# Varying a minibinder against a bacterial hexapeptide repeat transferase

The site on this bacterial hexapeptide repeat transferase posed a mixed chemical problem. Its helices and loops placed hydrophobic side chains among charged ones, so a binder had to cover greasy surface while leaving polar groups with either water or a partner.

Target sequence: MGVLPYRNVMPRLAEDVFVAPGAWVIGNVEIAARSSVWFNTVIRGDVHTIRIGSETNIQDNCSLHVTEPDFPLEIGNRVTVGHRAIVHGCVVEDDCLIGMGVIILDGAKIGRGSVIAAGALITPGFVVPPKSLVMGSPAQVKRPITDEEFQRAQKSYFHYIDLASDYRDPGREGIRIKGFLG

Starting minibinder, 92 residues: GRVTLRETLPDGARLRMRITRSSLAALLEGPRGQPFHVHVDVTQPIPAMYEEGRRQIRRLFRRFGRREENRRLIRTLARAVRAALDYVAERR

In silico complex, binder last:
Amino acid sequence: MGVLPYRNVMPRLAEDVFVAPGAWVIGNVEIAARSSVWFNTVIRGDVHTIRIGSETNIQDNCSLHVTEPDFPLEIGNRVTVGHRAIVHGCVVEDDCLIGMGVIILDGAKIGRGSVIAAGALITPGFVVPPKSLVMGSPAQVKRPITDEEFQRAQKSYFHYIDLASDYRDPGREGIRIKGFLG
Amino acid sequence: GRVTLRETLPDGARLRMRITRSSLAALLEGPRGQPFHVHVDVTQPIPAMYEEGRRQIRRLFRRFGRREENRRLIRTLARAVRAALDYVAERR
């Protein structure tokens, strides 16, 4: 488990970011508020930068890396990156769900609100339009996401914030707002 | 600071809400797992955050409101979101 520098550049994590045991965050990495990095994941910003937004979860056993000079990694807000994904030198916009075992390669762009099905291979430079369902190896855009699919996808980020809080602060209770539903 | 709420409602729906310096987020799950979600950027001007909340609730009614059960759930979520926005506005 560790947060390490690379050539004296230390990761910058918001105070409430959860980093699970066995995870590694290295070098020029920024992670914004209420995000979480899960067990045995490696986020390595050594040869270029990695920027991860708020309320984003990077689940167990992921590999996040970059390619100099042209391919930093940018992941937006409220993104879920499923177990064992490889996310490399690309852009993942807000509200995306990246399925378990997905591979995303340099120069790809995943448009806002998209769902990438488990095991998909997003080839270099591939551009996914907003709110798309993408699947396959090599991946194809299959259709737009339905409204119900979008709503269900939002459950993941929401629940991972709670889950990370439970790991970080066991036994913490929420503040009840009197008269809230009255 | 962060304010959170977890509540099981009389009809079995489950409400979770989170208010932070930058966001108000609410998830209402109906008794059969129906997911209704709202996320409002609370750093924007007060009228804009209310309008954003109203817009998201109207979209839920438009997309899911043909079933009476869903309408009841969305009305509950709307009341919760409005109360949370009032809370934010009073503290700003």
């Amino acid at each position: 488990m560790g947060v390490l520098p690379y050539r004296n550049v230390m990761p910058r994590l918001a105070e409430d970011v959860f980093v699970a045991p066995g995870a590694w965050v290295i070098g020029n990495v920024e992670i914004a508020a209420r995000s979480s990095v899960w067990f045995n994941t490696v986020i390595r910003g050594d040869v270029h930068t990695i920027r991860i937004g708020s309320e984003t979860n990077i689940q167990d056993n992921c590999s996040l890396h970059v390619t100099e000079p042209d391919f930093p990694l940018e992941i937006g807000n409220r993104v879920t990156v499923g177990h064992r994904a490889i996310v490399h030198g690309c852009v993942v916009e807000d509200d995306c769900l990246i399925g378990m075992g997905v591979i995303i390669l340099d120069g790809a762009k995943i448009g806002r609100g998209s769902v990438i099905a488990a095991g998909a291979l997003i080839t270099p430079g591939f551009v996914v339009p907003p709110k798309s369902l993408v699947m396959g190896s090599p991946a194809q855009v299959k259709r737009p996401i339905t409204d119900e699919e979008f709503q269900r996808a939002q459950k993941s980020y929401f629940h991972y914030i709670d889950l990370a809080s439970d790991y970080r602060d066991p036994g913490r209770e929420g503040i009840r707002i009197k008269g809230f539903l009255g | 600071g962060r304010v959170t709420l977890r509540e099981t409602l009389p009809d079995g729906a489950r409400l979770r809400m989170r208010i932070t310096r930058s966001s108000l987020a609410a998830l209402l799950e109906g008794p059969r797992g129906q997911p209704f979600h709202v996320h409002v950027d609370v750093t924007q001007p007060i009228p804009a955050m209310y309008e954003e909340g109203r817009r998201q609730i109207r979209r839920l009614f438009r997309r899911f409101g043909r079933r009476e059960e869903n309408r009841r759930l969305i009305r509950t979520l709307a009341r919760a979101v409005r109360a949370a926005l009032d809370y934010v506005a009073e503290r700003r």

All structures and outcomes were computed rather than measured, with each mutation's effect inferred from a predicted interface. Each design was made from, and compared with, the best one so far, called the reference. Mutated positions always belong to the binder.

## V to S at position 3, S to W at position 23

V3 rested against target I177, while S23 grazed target R34 and E55. Versus the starting reference, this design was predicted to bind far worse and had no reliable pose. Lost hydrophobic contact or crowding by tryptophan could have been responsible.

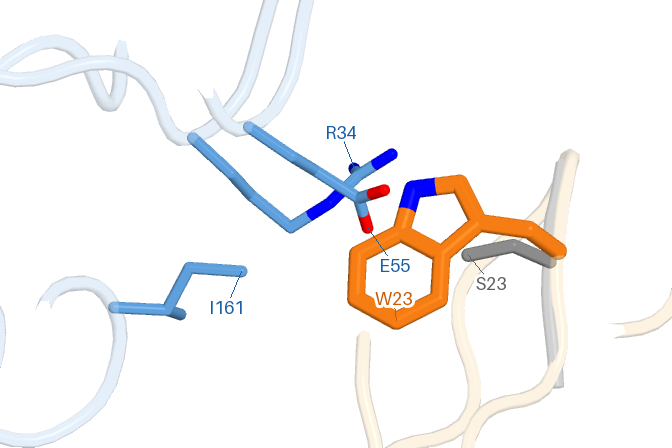
S to W at position 23, overlaid on the reference pose, with the old side chain gray, the new orange, and target R34, E55 and I161 blue. In every panel, a dashed line is a polar contact in that particular model; the discussion ignores those that don't recur across predictions.

## L to F at position 9, I to K at position 19

L9 lay against target L181, and I19 brushed target I177. With both mutations in place, the modelled binder appeared to roughly match the reference, which was retained. Neither new residue made steady target contact, suggesting that the old contacts were dispensable.

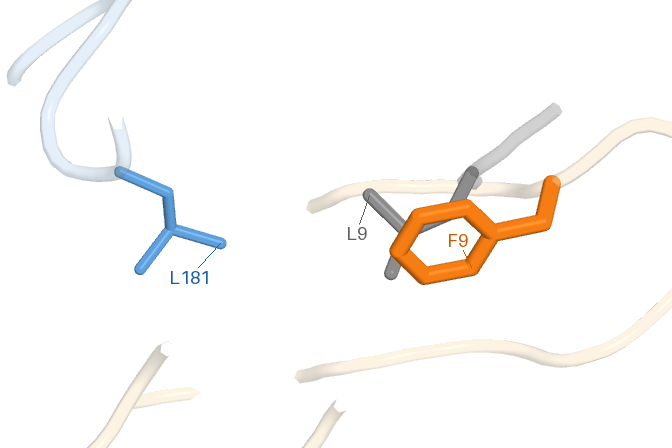
L to F at position 9, with target L181.

## L to D at position 27, E to S at position 29

L27 covered target K155, F158 and H159, and E29 formed a salt bridge with that lysine. The mutated binder was predicted to grip far more weakly. No dependable pose emerged, plausibly because aspartate is costly to bury against an aromatic ring and serine cannot form a salt bridge.

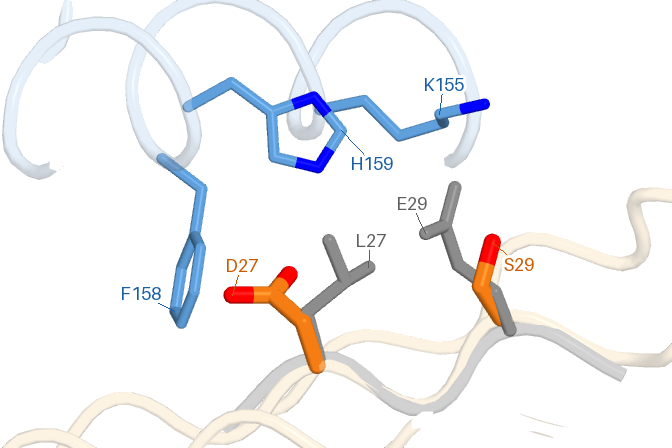
L to D at position 27 and E to S at position 29, overlaid on the reference pose, with target K155, F158 and H159.

## R to E at position 2, T to I at position 4

R2 skimmed target I175, with which T4 shared a backbone hydrogen bond. For predicted binding, the mutations were inconsequential, and neither was kept. I4 preserved the bond and added contact with target G174, though some contacts elsewhere disappeared. Backbone pairing probably made the side chain's identity less important.

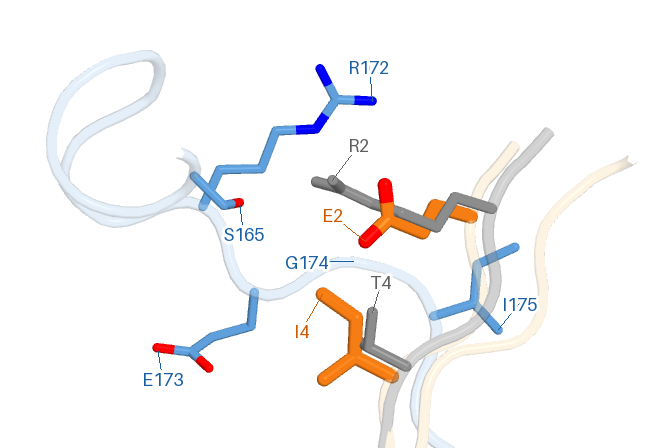
T to I at position 4 and R to E at position 2, with target G174 and I175.

## S to R at position 22, H to S at position 39

S22 hydrogen-bonded to target R34, while H39 bonded to target E55 and leaned on target R78. The prediction was a large loss in affinity, without a convincing pose. The new arginine may have repelled target R34, or serine may have fallen short of histidine's partners.

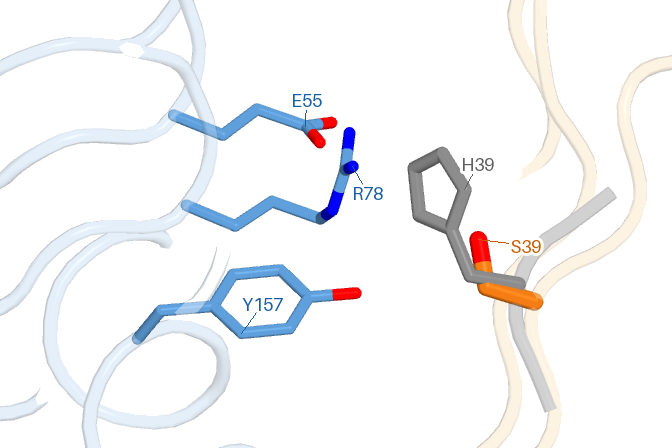
H to S at position 39, with target E55, R78 and Y157.

## L to R at position 15, L to H at position 27

L15 touched target L181, and L27 sat on target K155, F158 and H159. Versus the reference, this design was expected to bind far worse. It could not be placed reliably, perhaps because both hydrophobic contacts had been handed to more polar residues.

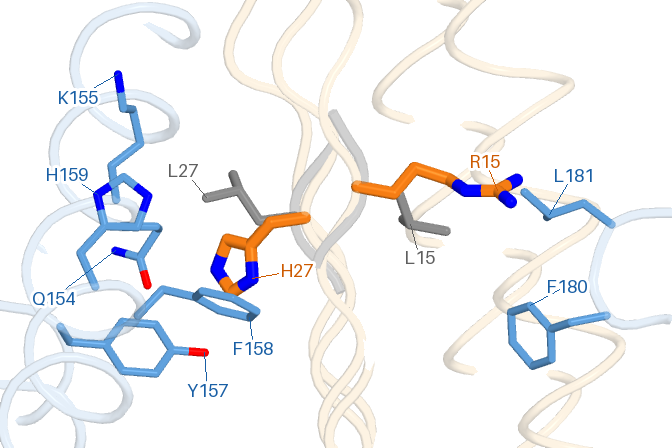
L to R at position 15 and L to H at position 27, overlaid on the reference pose, with target K155, F158, H159 and L181.

## F to W at position 36, H to N at position 37

F36 only grazed target Q151. H37 hydrogen-bonded to target Q151 through its backbone, bonded to Y157, and nestled against Q154, Y157 and F158 of the same helix. So mutated, the modelled binder appeared to fall far below the reference, with no trustworthy pose. Losing the ring at 37 or adding bulk at 36 may have spoiled the fit.

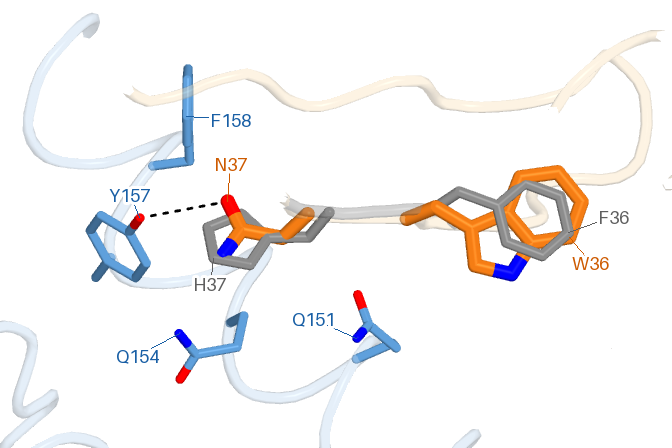
H to N at position 37 and F to W at position 36, with target Q151, Q154, Y157 and F158.

## E to I at position 29, H to D at position 39

E29 paired with target K155, and H39 met target E55 and R78. With these mutations, the computed grip was far weaker and the pose uncertain. Isoleucine could not keep the salt bridge, and aspartate probably faced repulsion from target E55.

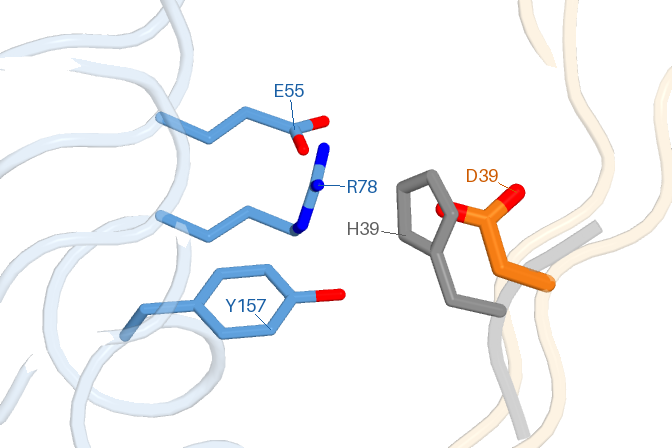
H to D at position 39, with target E55, R78 and Y157.

## R to T at position 2, H to Y at position 37

R2 lightly touched target I175, while H37 engaged target Q151, Q154, Y157 and F158. For predicted binding, the pair was beneficial, and this design became the reference. Y37 kept histidine's contacts, and T2 brushed target R34. Tyrosine's ring probably suited the same surface, but the contacts did not clearly explain the gain.

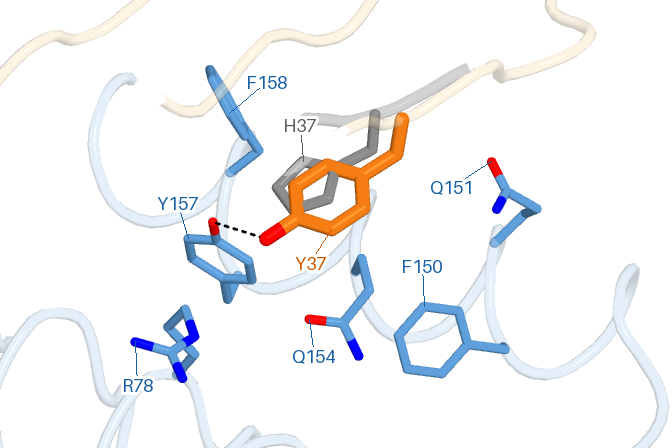
H to Y at position 37, with target Q151, Q154, Y157 and F158.

## L to V at position 5, R to A at position 63

L5 rested on target F180, and R63 formed a salt bridge with target D147. The computed result was a gain in affinity, so both mutations entered the reference. V5 reached target I177 as well as F180, A63 still touched target D147, and binder T4 regained its backbone bond to target I175. Valine, which favors strands, may have seated this edge better, although its effect was not isolated.

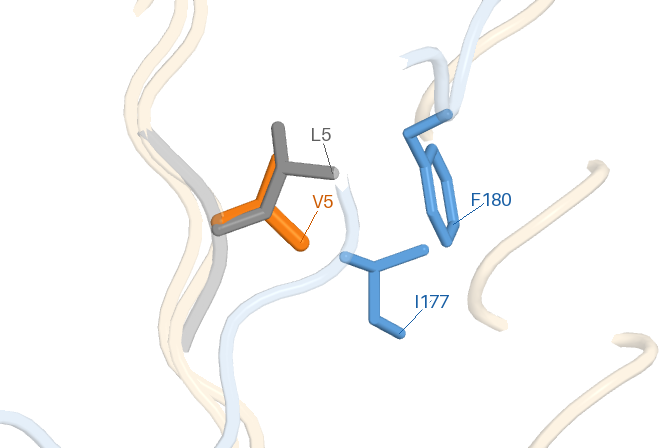
L to V at position 5, with target I177 and F180.

## L to W at position 27, Y to S at position 37

L27 contacted target K155 and F158, while Y37 lay against target Q154, Y157 and F158. Versus the reference, predicted binding was far worse. W27 kept leucine's partners, but S37 only hydrogen-bonded to target Q151. Lost ring packing was the likelier cause, though tryptophan's bulk may have contributed.

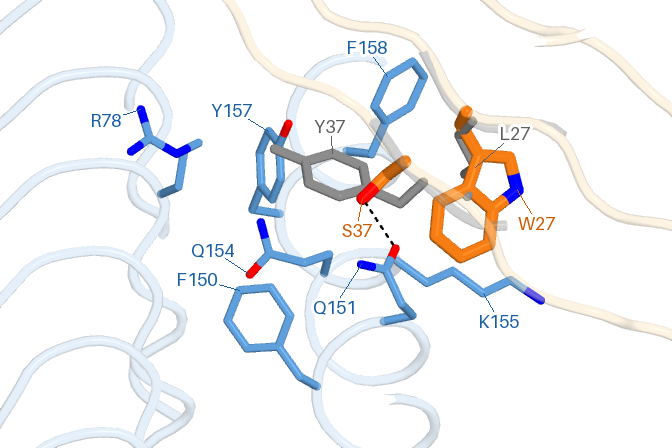
Y to S at position 37 and L to W at position 27, with target Q151, K155, Y157 and F158.

## R to E at position 6, T to Q at position 20

R6 made a salt bridge with target D162, and T20 skimmed target R34 and E55. With the replacements, the modelled binder appeared to underperform the reference by a wide margin. Q20 leaned on target R34, while E6 paired with target R176 but sat near D162. Turning attraction into repulsion probably outweighed the new bridge.

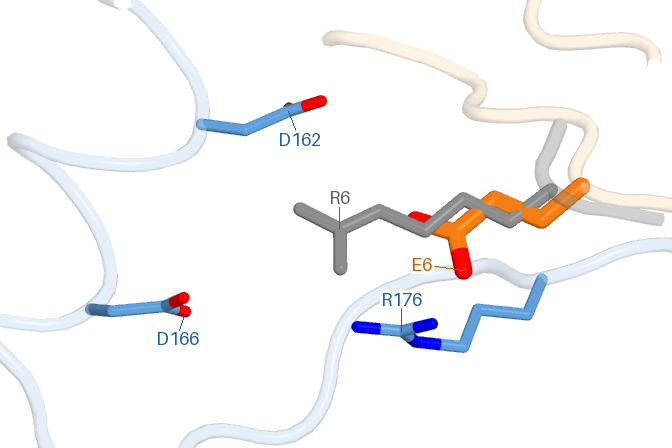
R to E at position 6, with target D162, D166 and R176.

## E to H at position 7, E to D at position 29

E7 touched target G179 and bonded to the backbone of target F180, while E29 paired with target K155. This binder was predicted to grip about as well as the reference, which stood. H7 met target L181, and D29 kept the salt bridge, suggesting that a shorter acid sufficed.

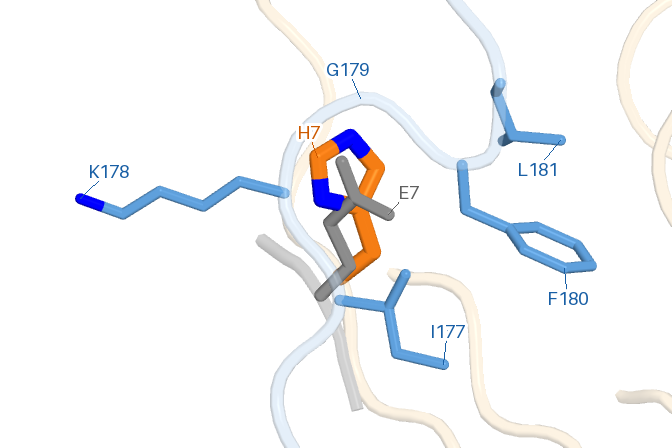
E to H at position 7, with target G179, F180 and L181.

## V to L at position 3, L to E at position 60

V3 contacted target I175 and I177, and L60 scarcely reached target Q151. For predicted binding, the mutations were very harmful, leaving no credible pose. Leucine may have crowded the target loop, or glutamate may have disturbed packing around the binder's own helix.

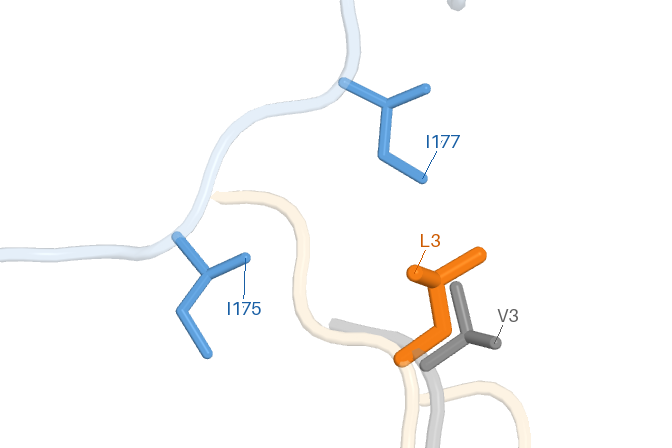
V to L at position 3, with target I175 and I177.

## P to V at position 35, Y to H at position 37

P35 sat against target Q151, R152 and K155, and Y37 against target Q154, Y157 and F158. The prediction was a gain in affinity, making this design the reference. V35 kept proline's partners, and H37 kept tyrosine's except target F158. Binder R18, S22 and S23 gained hydrogen bonds to target F158, R34 and E55, respectively. Valine may have allowed a more regular strand than proline, but neither mutation was tested alone.

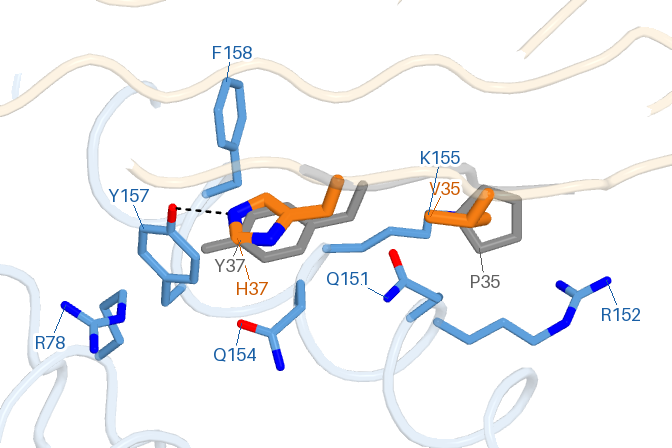
P to V at position 35 and Y to H at position 37, with target Q151, R152, K155 and Y157.

## R to Y at position 16, T to F at position 76

R16 lay on target F158 and H159 and paired with target D162, whereas T76 had no lasting target contact. Versus the reference, the design was predicted to bind about equally well and was not kept. Y16 retained the packing without the salt bridge, while F76 reached target L181, perhaps compensating.

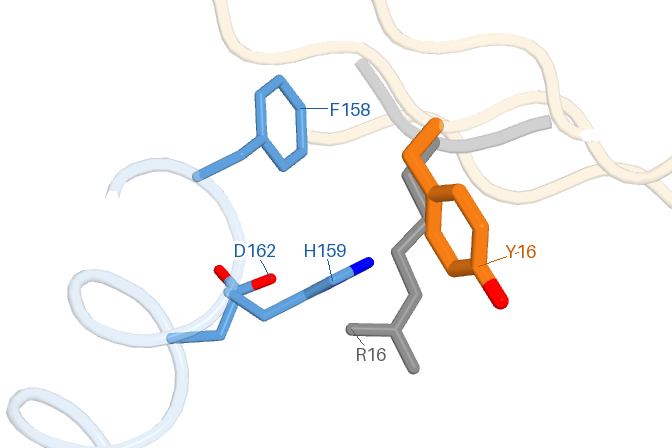
R to Y at position 16, with target F158, H159 and D162.

## V to W at position 3, R to W at position 79

V3 rested on target I175, and R79 grazed target L181. With both tryptophans in place, the modelled binder appeared to underperform the reference. W3 added contact with target I177, W79 found no steady target partner, and binder R18 lost its bond to the backbone of target F158. The added bulk may have shifted the sheet.

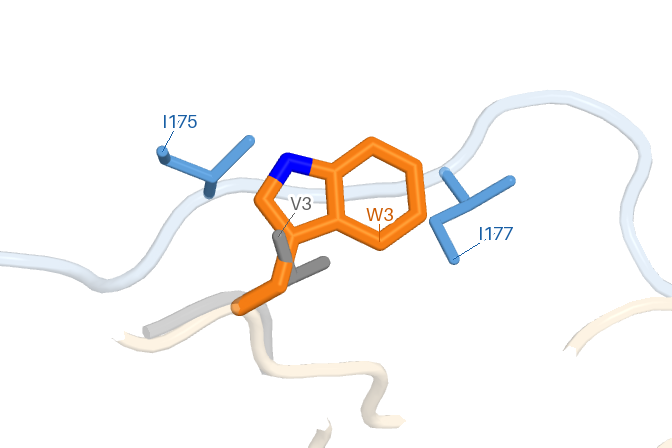
V to W at position 3, with target I175 and I177.

## The final design

The best design, predicted to bind far better than the start, carried R to T at position 2, L to V at position 5, P to V at position 35 and R to A at position 63. Position 37 had returned to histidine.

Final sequence: GTVTVRETLPDGARLRMRITRSSLAALLEGPRGQVFHVHVDVTQPIPAMYEEGRRQIRRLFRAFGRREENRRLIRTLARAVRAALDYVAERR

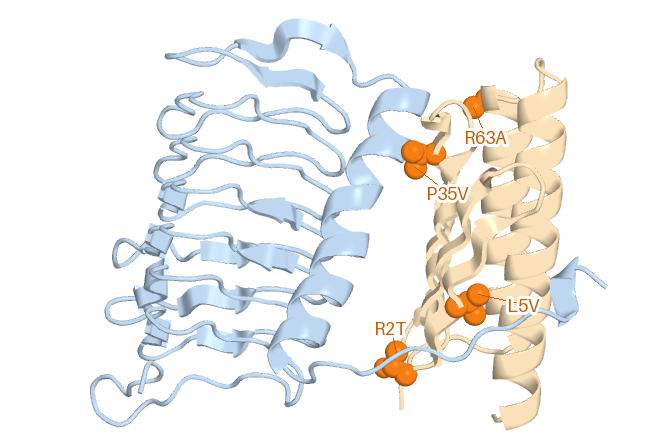
The final complex, with the target pale blue, the binder pale orange, and side chains that differ from the start as orange spheres.

## What this target wanted from a binder

Along the target helix spanning Q151 to D162, the predictions favored a histidine or tyrosine ring at binder position 37, leucine at 27 and valine at 35. Complementary charges surrounded them: an acid at 29 for target K155, and arginines at 6 and 18 for target D162. Binder S22, S23 and H39 supplied hydrogen bonds to target R34 and E55.

Near target I175 and I177, the predictions favored compact valines at binder positions 3 and 5, with backbone pairing at 4. Positions 2, 4, 7, 9 and 16 tolerated substitution, and 63 needed no salt bridge.

Because mutations came in pairs, individual blame remained an inference. Still, the predictions argued against small polar residues at 37, polar or bulky ones at 27, acids at 6, 39 or 60, large residues at 22 or 23, and replacing valine at 3.